Side-chain changes in a minibinder against ubiquinone biosynthesis O-methyltransferase

The target was the ubiquinone biosynthesis O-methyltransferase of Actinobacillus pleuropneumoniae serotype 7, and the binder was a helical protein of 66 residues.

Target sequence: MNNIDQTELDKFEKMAATWWDPNGSFKPIHLLNPLRLDYIQQKANGLFGKKVLDVGCGGGILSEAMAKAGANVTGIDMTTEPLDVARKHAEESGLTIDYRQTTIEDFVQNQTACHAEKFDVITCMEMLEHVPDPLSIIQSCKALLKPDGVLFFSTINRTLKAYMLVIIGAEYVLKMLPKGTHEFEKFIKPAELLNWCDMANLRCQEMKGYHFNPLTEKFWLNNDVSCNYIAMLK

Starting binder: SIFSEERQREVDKKLYDRFRRYGFSEGKAREIIDQLKREGVFEVFAAIYSEDLFDPMVAAIAKIFR

The predicted pose of the binder on its target:
Amino acid sequence: MNNIDQTELDKFEKMAATWWDPNGSFKPIHLLNPLRLDYIQQKANGLFGKKVLDVGCGGGILSEAMAKAGANVTGIDMTTEPLDVARKHAEESGLTIDYRQTTIEDFVQNQTACHAEKFDVITCMEMLEHVPDPLSIIQSCKALLKPDGVLFFSTINRTLKAYMLVIIGAEYVLKMLPKGTHEFEKFIKPAELLNWCDMANLRCQEMKGYHFNPLTEKFWLNNDVSCNYIAMLK
Amino acid sequence: SIFSEERQREVDKKLYDRFRRYGFSEGKAREIIDQLKREGVFEVFAAIYSEDLFDPMVAAIAKIFR
């Protein structure tokens, strides 16, 4: 299985211990999580009782939020230590979440072989920029989605503004700088995402940009997709 | 811009001098700075008074264009 960038996996493996520290390496995700949960709930008309797949779930921050909202959550990721953290944290939180170490491509084969029910909601947050073949991920998500299901991707736009904000975030939060041009080249323009979604017979219903004020530590959504952005597709 | 014309000229000169030191031609250094202005990044540099943050961020931008 080759839709894996081992260098990217290694980054997330190293940060596993601090995943749930609200002031650790994932502080921005903890701050963002209520906003993206609210958006997902609004567009899915609530999550209670829904079958949800969290693709690239990492240490489980979004997966737990969706489970607390009443969803039946399956989380998949290729990392080892972050998933171990996710399982332990879910247990400590009193939550039942089905966490599996797998690529989404292998998961599709498993679900097909088991004749498993497709998903009402699929989330794939900040993952596409970390894999060699984003289209394969998108096609796999489509294959697992119910005909009336909704799919959410979030990623980072390939703009100098977005790149500069990643540098500031790394210096401010992680005390490190992003690697050079090959990381910038991994950023995904909205037009590229939309083209891949069109190839997978997914129609974008809405696209919003994330914005952050570091003084108030507040995130909000608007139509400016110049940095990180989220798309809802059917 | 919320920054004075003097601050803007100072930042423009610092960016230009840094990109020239990284080996970009006069024309290429100007093109990079123009792109930073179009994308709103120039004002981020104008807000940075610490060279300990300014210089590494310039270096990171320079790597994109090498």

The site was a largely helical, hydrophobic patch comprising target L160, Y163, M164, L165, I167, I168 and F184, together with the charged K161 and E171. The starting binder met it mainly through helices 3 and 4. Throughout, residues numbered up to 66 belong to the binder, and those from 160 upward to the target. All structures and binding effects described here were computed and would need experimental confirmation.

Trial 1 made the change I64Q in helix 4, where the isoleucine lay against target Y163, T181 and F184. When it was introduced, the predicted complex was weaker, and the starting design was retained. The variant could not be placed reliably on the target, but a polar amide was probably a poor substitute for a hydrocarbon beside aromatic rings.

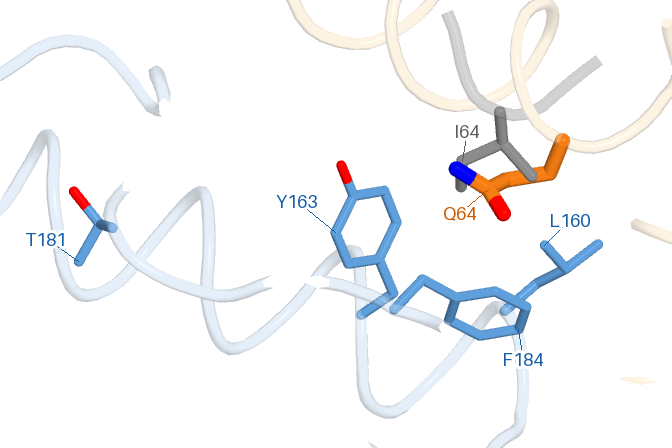
I64Q with target L160, Y163, T181 and F184, showing the old side chain in gray, the new one in orange and target residues in blue. Dashes in these pictures mark polar contacts in a single prediction; some don't hold up in repeat predictions, and the text doesn't count them.

Trial 2 combined V44I+I61L, in helices 3 and 4, where both original residues touched target M164. Relative to the starting design, the pair made the predicted interaction far stronger, and both changes were carried forward. L61 stayed on M164, I44 reached L165, and I64 gained contact with L160, while V41 left M164 and E39 lost its hydrogen bond to the L160 backbone. The hydrophobic surfaces may have fitted together better, though neither change could be credited alone.

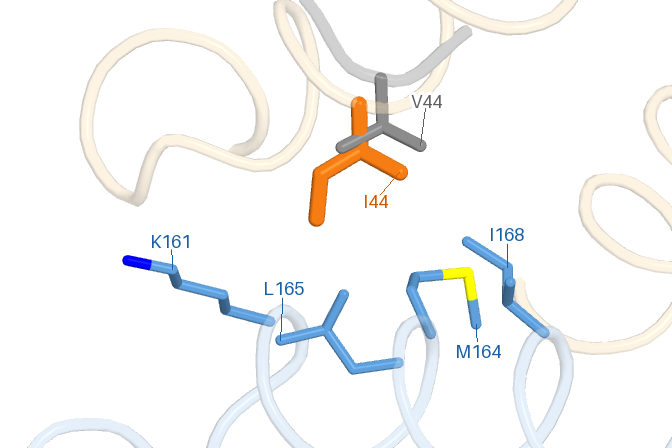
V44I with target K161, M164, L165 and I168.

Trial 3 introduced P56K in helix 4, replacing a proline that rested on target L177. In this variant, modelled recognition of the target improved over the best design so far, and the change was kept. K56 formed a salt bridge with target E171. That charge pairing was a likely source of the gain, although removing a proline may also have steadied the helix.

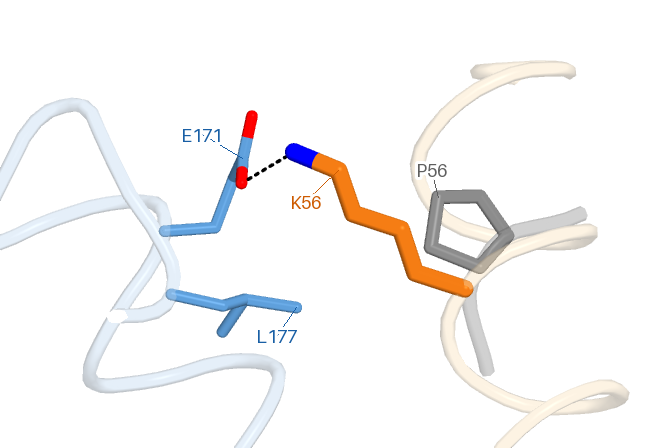
P56K with target E171 and L177.

Trial 4 tested I64Y, at an isoleucine that now touched target L160, Y163 and F184. The predicted outcome for engagement of the target was a loss, so isoleucine stayed. Y64 held on to L160 and F184 but not Y163, and new contacts from I44 to K161 and from M57 to I167 did not compensate. The large, hydroxyl-bearing ring probably fitted this spot less well than an aliphatic side chain.

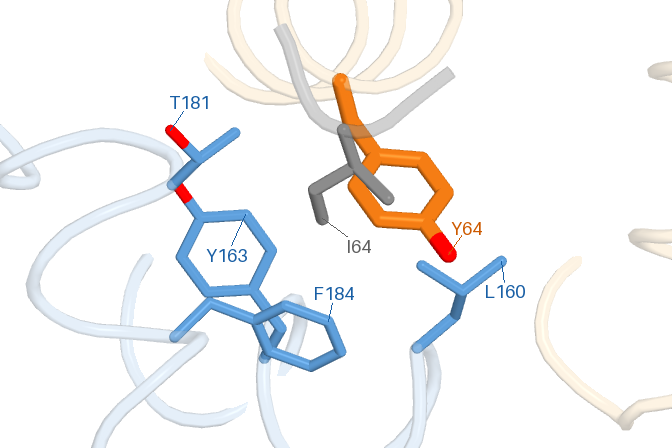
I64Y with target L160, Y163, T181 and F184.

Trial 5 placed A47D in helix 3, at an alanine with no consistent target contact. With the change in place, the modelled complex was about as tight as before, and it was not adopted. The aspartate found no lasting partner either, which probably explained why its charge mattered little.

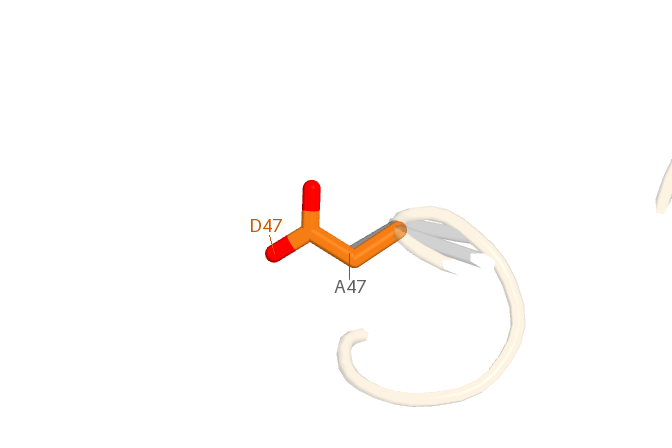
A47D, with no target residue near enough to be drawn.

Trial 6 used I64V to shorten the side chain lying against target L160, Y163 and F184. Relative to the best design so far, this made the computed interaction neither clearly stronger nor weaker, and I64 remained. Valine gave up L160 but kept both aromatic partners, which appeared to be sufficient. Elsewhere, V41 regained M164, and K56 came near the like charge of target K175.

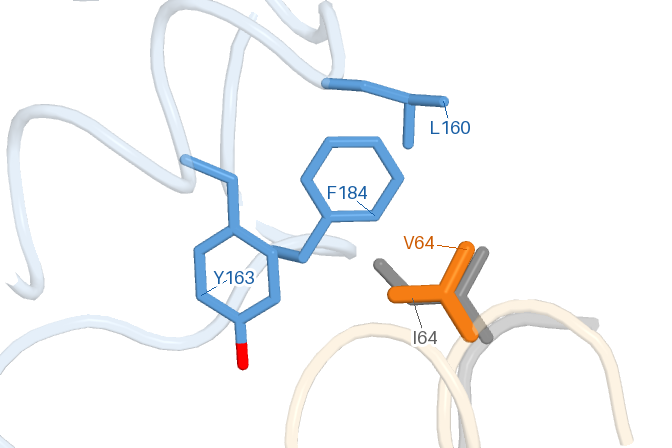
I64V with target L160, Y163 and F184.

Trial 7 made the change M57L in helix 4, where methionine contacted target M164 and I168. Predicted recognition was poorer in this variant, and it was set aside. Leucine kept both partners and added I167, while V41 and I44 met M164 and E39 met L160. However, I48 came away from I168, and L53 from E171. The branched leucine may have adapted to the surface less easily than the flexible methionine.

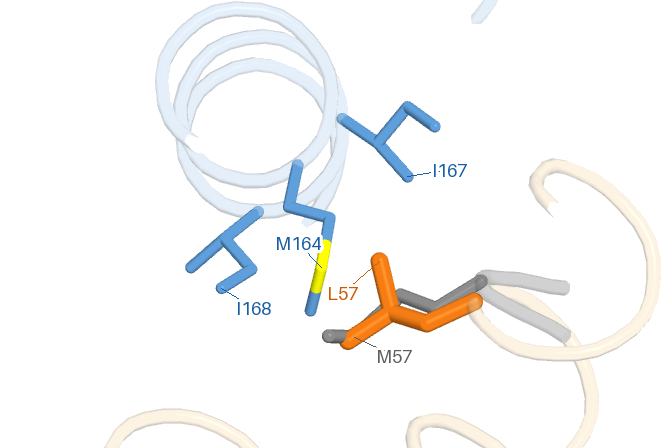
M57L with target M164, I167 and I168.

Trial 8 introduced Y22H in helix 1, where the tyrosine had no stable contact with the target. The result for predicted engagement was essentially no change, and tyrosine was retained. Histidine also stayed off the interface, and the accompanying shifts, including I48 and L53 parting from target I168, had no evident net effect.

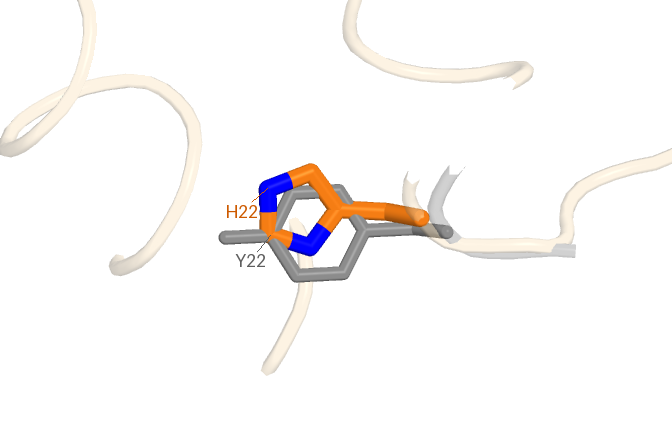
Y22H, with no target residue close enough to show.

Trial 9 tested I48V, at a loop residue that leaned on target I168. When valine was introduced, the predicted complex was tighter, and the change joined V44I+I61L+P56K in the best design so far. V48 only grazed I168, so the contacts did not explain the gain.

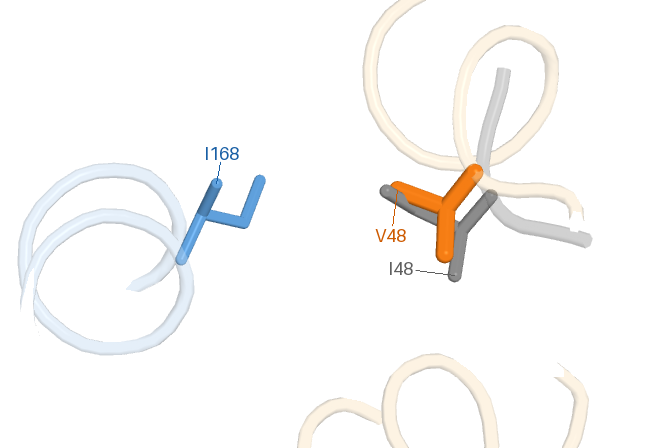
I48V with target I168.

Trial 10 combined V48I+I64D, altering the valine that grazed target I168 and the isoleucine that met L160, Y163 and F184. Compared with the best design so far, the pair made the predicted interaction far weaker and was dropped. No dependable bound arrangement emerged. Restoring I48 undid the preceding gain, and a carboxylate in a hydrophobic patch probably added a substantial cost, although I64D was not tested alone.

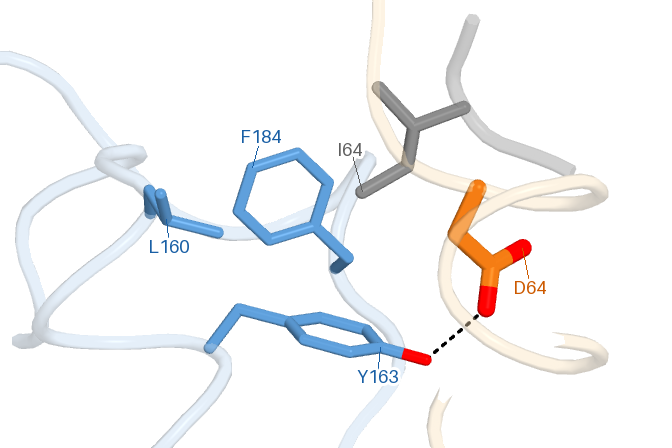
I64D with target L160, Y163 and F184.

Trial 11 paired Q8R+I64V. Q8 in helix 1 had no regular target partner, while I64 touched L160, Y163 and F184. In this variant, computed recognition roughly equalled that of the best design so far, and neither change was kept. R8 made no persistent contact, and V64 again held Y163 and F184, consistent with a smaller aliphatic residue being adequate there.

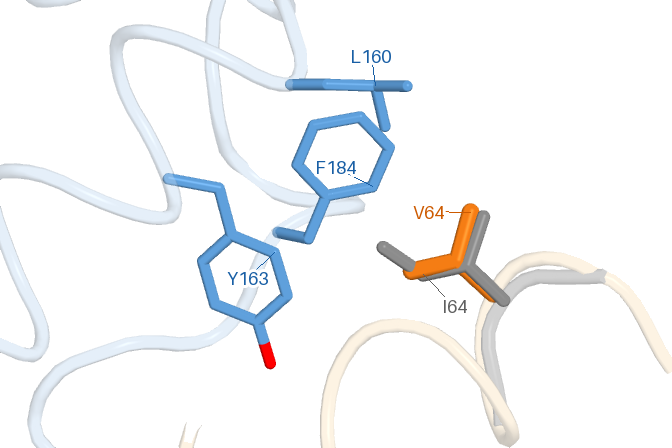
I64V beside target L160, Y163 and F184.

Trial 12 made the changes Q35E+L61F. Q35 in helix 2 only brushed target L160, and L61 sat against M164. The predicted outcome for engagement was a large loss, and the pair was discarded. E35 remained marginal, while F61 touched both L160 and M164. I44 moved from L165 to M164, and both L53 and M57 lost I168. The bulky ring may have displaced its neighbours, but this trial could not separate that from the added charge.

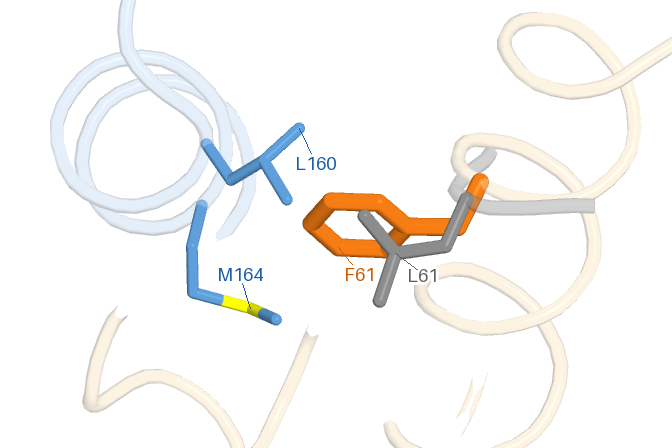
L61F with target L160 and M164.

Trial 13 introduced L53R in helix 4, where leucine lay against target I168 and E171. With arginine there, the modelled complex was far weaker, so leucine stayed. R53 formed a salt bridge with E171 but no longer touched I168. K56 lost its own bridge to E171, and M57 also left I168, although K63 gained a backbone hydrogen bond to T181. The arginine apparently just replaced an existing charge pair while sacrificing hydrophobic contact.

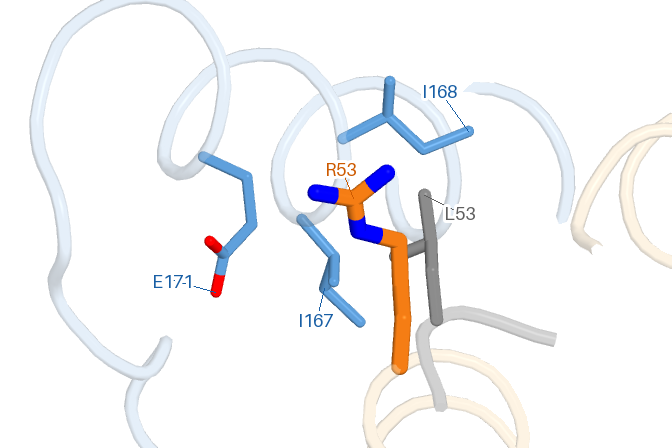
L53R with target I167, I168 and E171.

Trial 14 applied I64V alone to the design carrying V48, again replacing the isoleucine on target L160, Y163 and F184. The change left the predicted interaction about as strong as in the best design so far and was not taken forward. V64 kept Y163 and F184, and K56 approached target K175. Reaching L160 from this position again seemed dispensable.

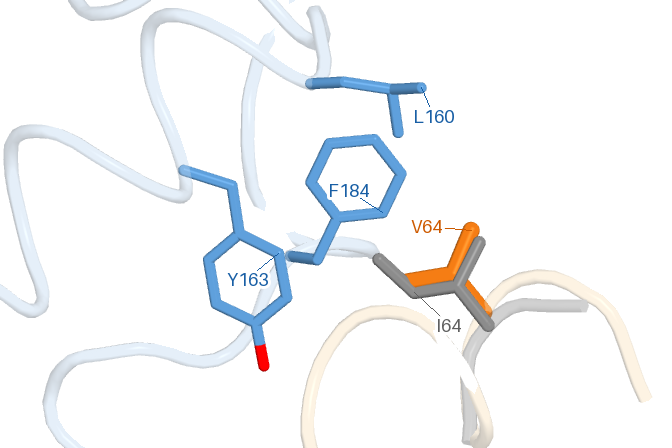
I64V shown with target L160, Y163 and F184.

Trial 15 brought M57L into the design carrying V48, where methionine still touched target M164 and I168. Modelled recognition was poorer than in the best design so far, and M57 was retained. Leucine again added I167, and I44 gained M164, this time with no contacts lost elsewhere. The contacts therefore did not account for the result, but the preference for methionine held in both backgrounds.

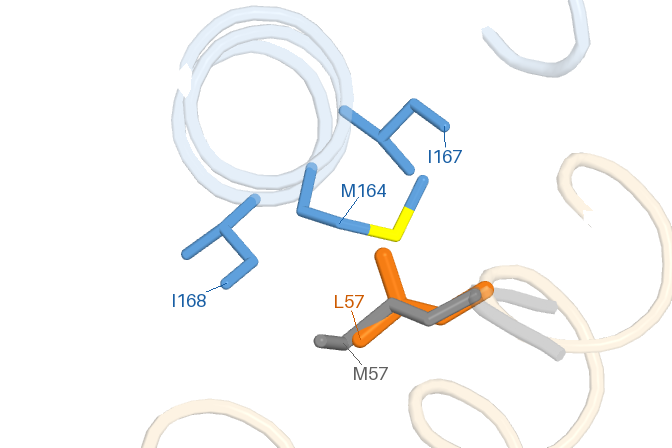
M57L beside target M164, I167 and I168.

Trial 16 tested L61F by itself, at the leucine resting on target M164. Its effect on predicted engagement was a large loss, and L61 stayed. The ring spread across L160, Y163, M164 and I167, while L36 and E39 met L160, the latter with a hydrogen bond to its backbone. As in trial 12, however, I44 lost L165, and L53 and M57 lost I168. Phenylalanine alone was thus enough for a large penalty, probably because its bulk shifted the binder away from that side of the patch.

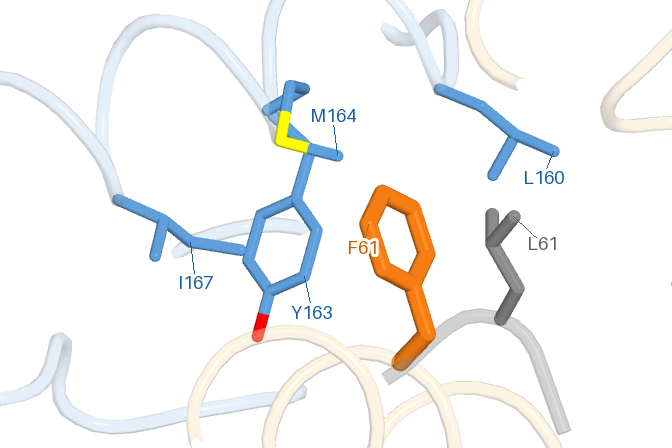
L61F with target L160, Y163, M164 and I167.

Trial 17 made the change I64L, moving the branch point of the side chain that touched target L160, Y163 and F184. When leucine was introduced, the computed complex was not appreciably tighter or weaker, and isoleucine was kept. L64 retained Y163 and F184, while V41 reached M164, L53 reached Y172 and K56 neared K175. The position seemed to accept several aliphatic shapes.

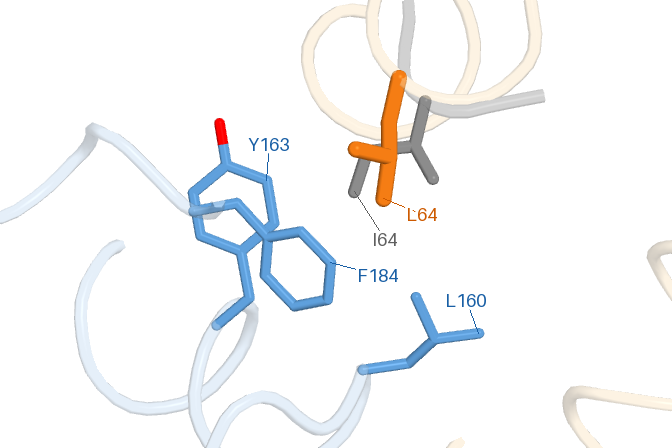
I64L with target L160, Y163 and F184.

Trial 18 combined Q35V+F65W. Q35 made only glancing contact with target L160, whereas F65 in helix 4 lay against it. Relative to the best design so far, the pair weakened the predicted interaction and was not kept. V35 remained peripheral and W65 stayed on L160, while I64 lost L160 and L53 gained Y172. Crowding by the larger ring was plausible, though the two changes were not separated here.

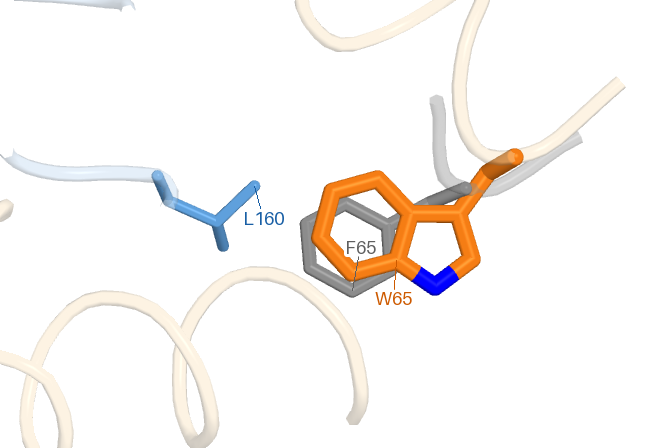
F65W with target L160.

Trial 19 introduced F65W alone, replacing the phenylalanine on target L160. In this variant, predicted recognition was poorer, and F65 remained. W65 touched L160, I64 again lost it, L53 gained Y172 and K56 gained I167. Tryptophan was therefore unfavorable without Q35V. Since valine and leucine at position 64 had given up L160 at no clear cost, the fit of the indole itself was a likelier cause than that lost contact.

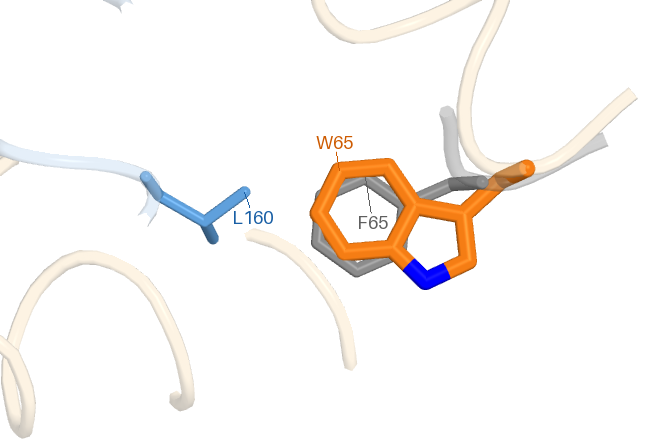
F65W beside target L160.

The best design overall was that of trial 9, carrying V44I+I48V+P56K+I61L. It was predicted to bind far better than the starting design, and its interface was modelled with confidence.

Final binder: SIFSEERQREVDKKLYDRFRRYGFSEGKAREIIDQLKREGVFEIFAAVYSEDLFDKMVAALAKIFR

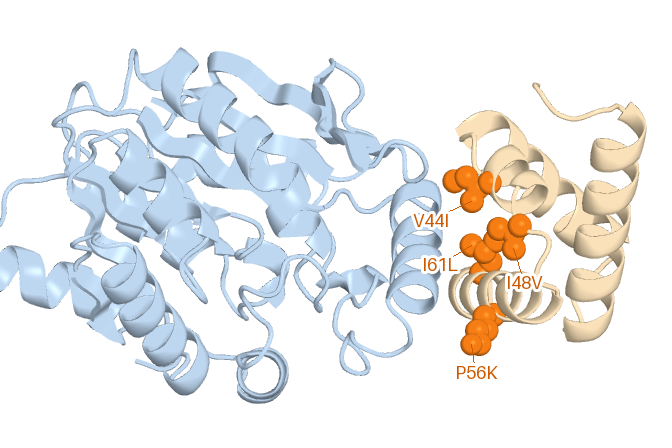
The whole final complex, with the target in pale blue, the binder in pale orange and the side chains that differ from the start as orange spheres.

The predictions favored a closely fitted hydrophobic face centred on target M164, which was covered by binder F45, M57 and L61. Around it, V41 met L160 and K161, I44 met L165, L53 and M57 met I168, A60 met Y163, and F65 met L160. Isoleucine at 44 and leucine at 61 were favored as a pair, along with valine at 48, methionine at 57 and a lysine at 56 to pair with target E171. Position 64 called for an aliphatic side chain against target Y163 and F184, with isoleucine, valine and leucine about equal.

The predictions disfavored glutamine, tyrosine and probably aspartate at 64, leucine at 57 and tryptophan at 65. Phenylalanine at 61 and arginine at 53 were especially costly, and both drew helix 4 off target I168 despite making new contacts. The changes tried away from the interface, at 8, 22 and 47, offered no predicted benefit.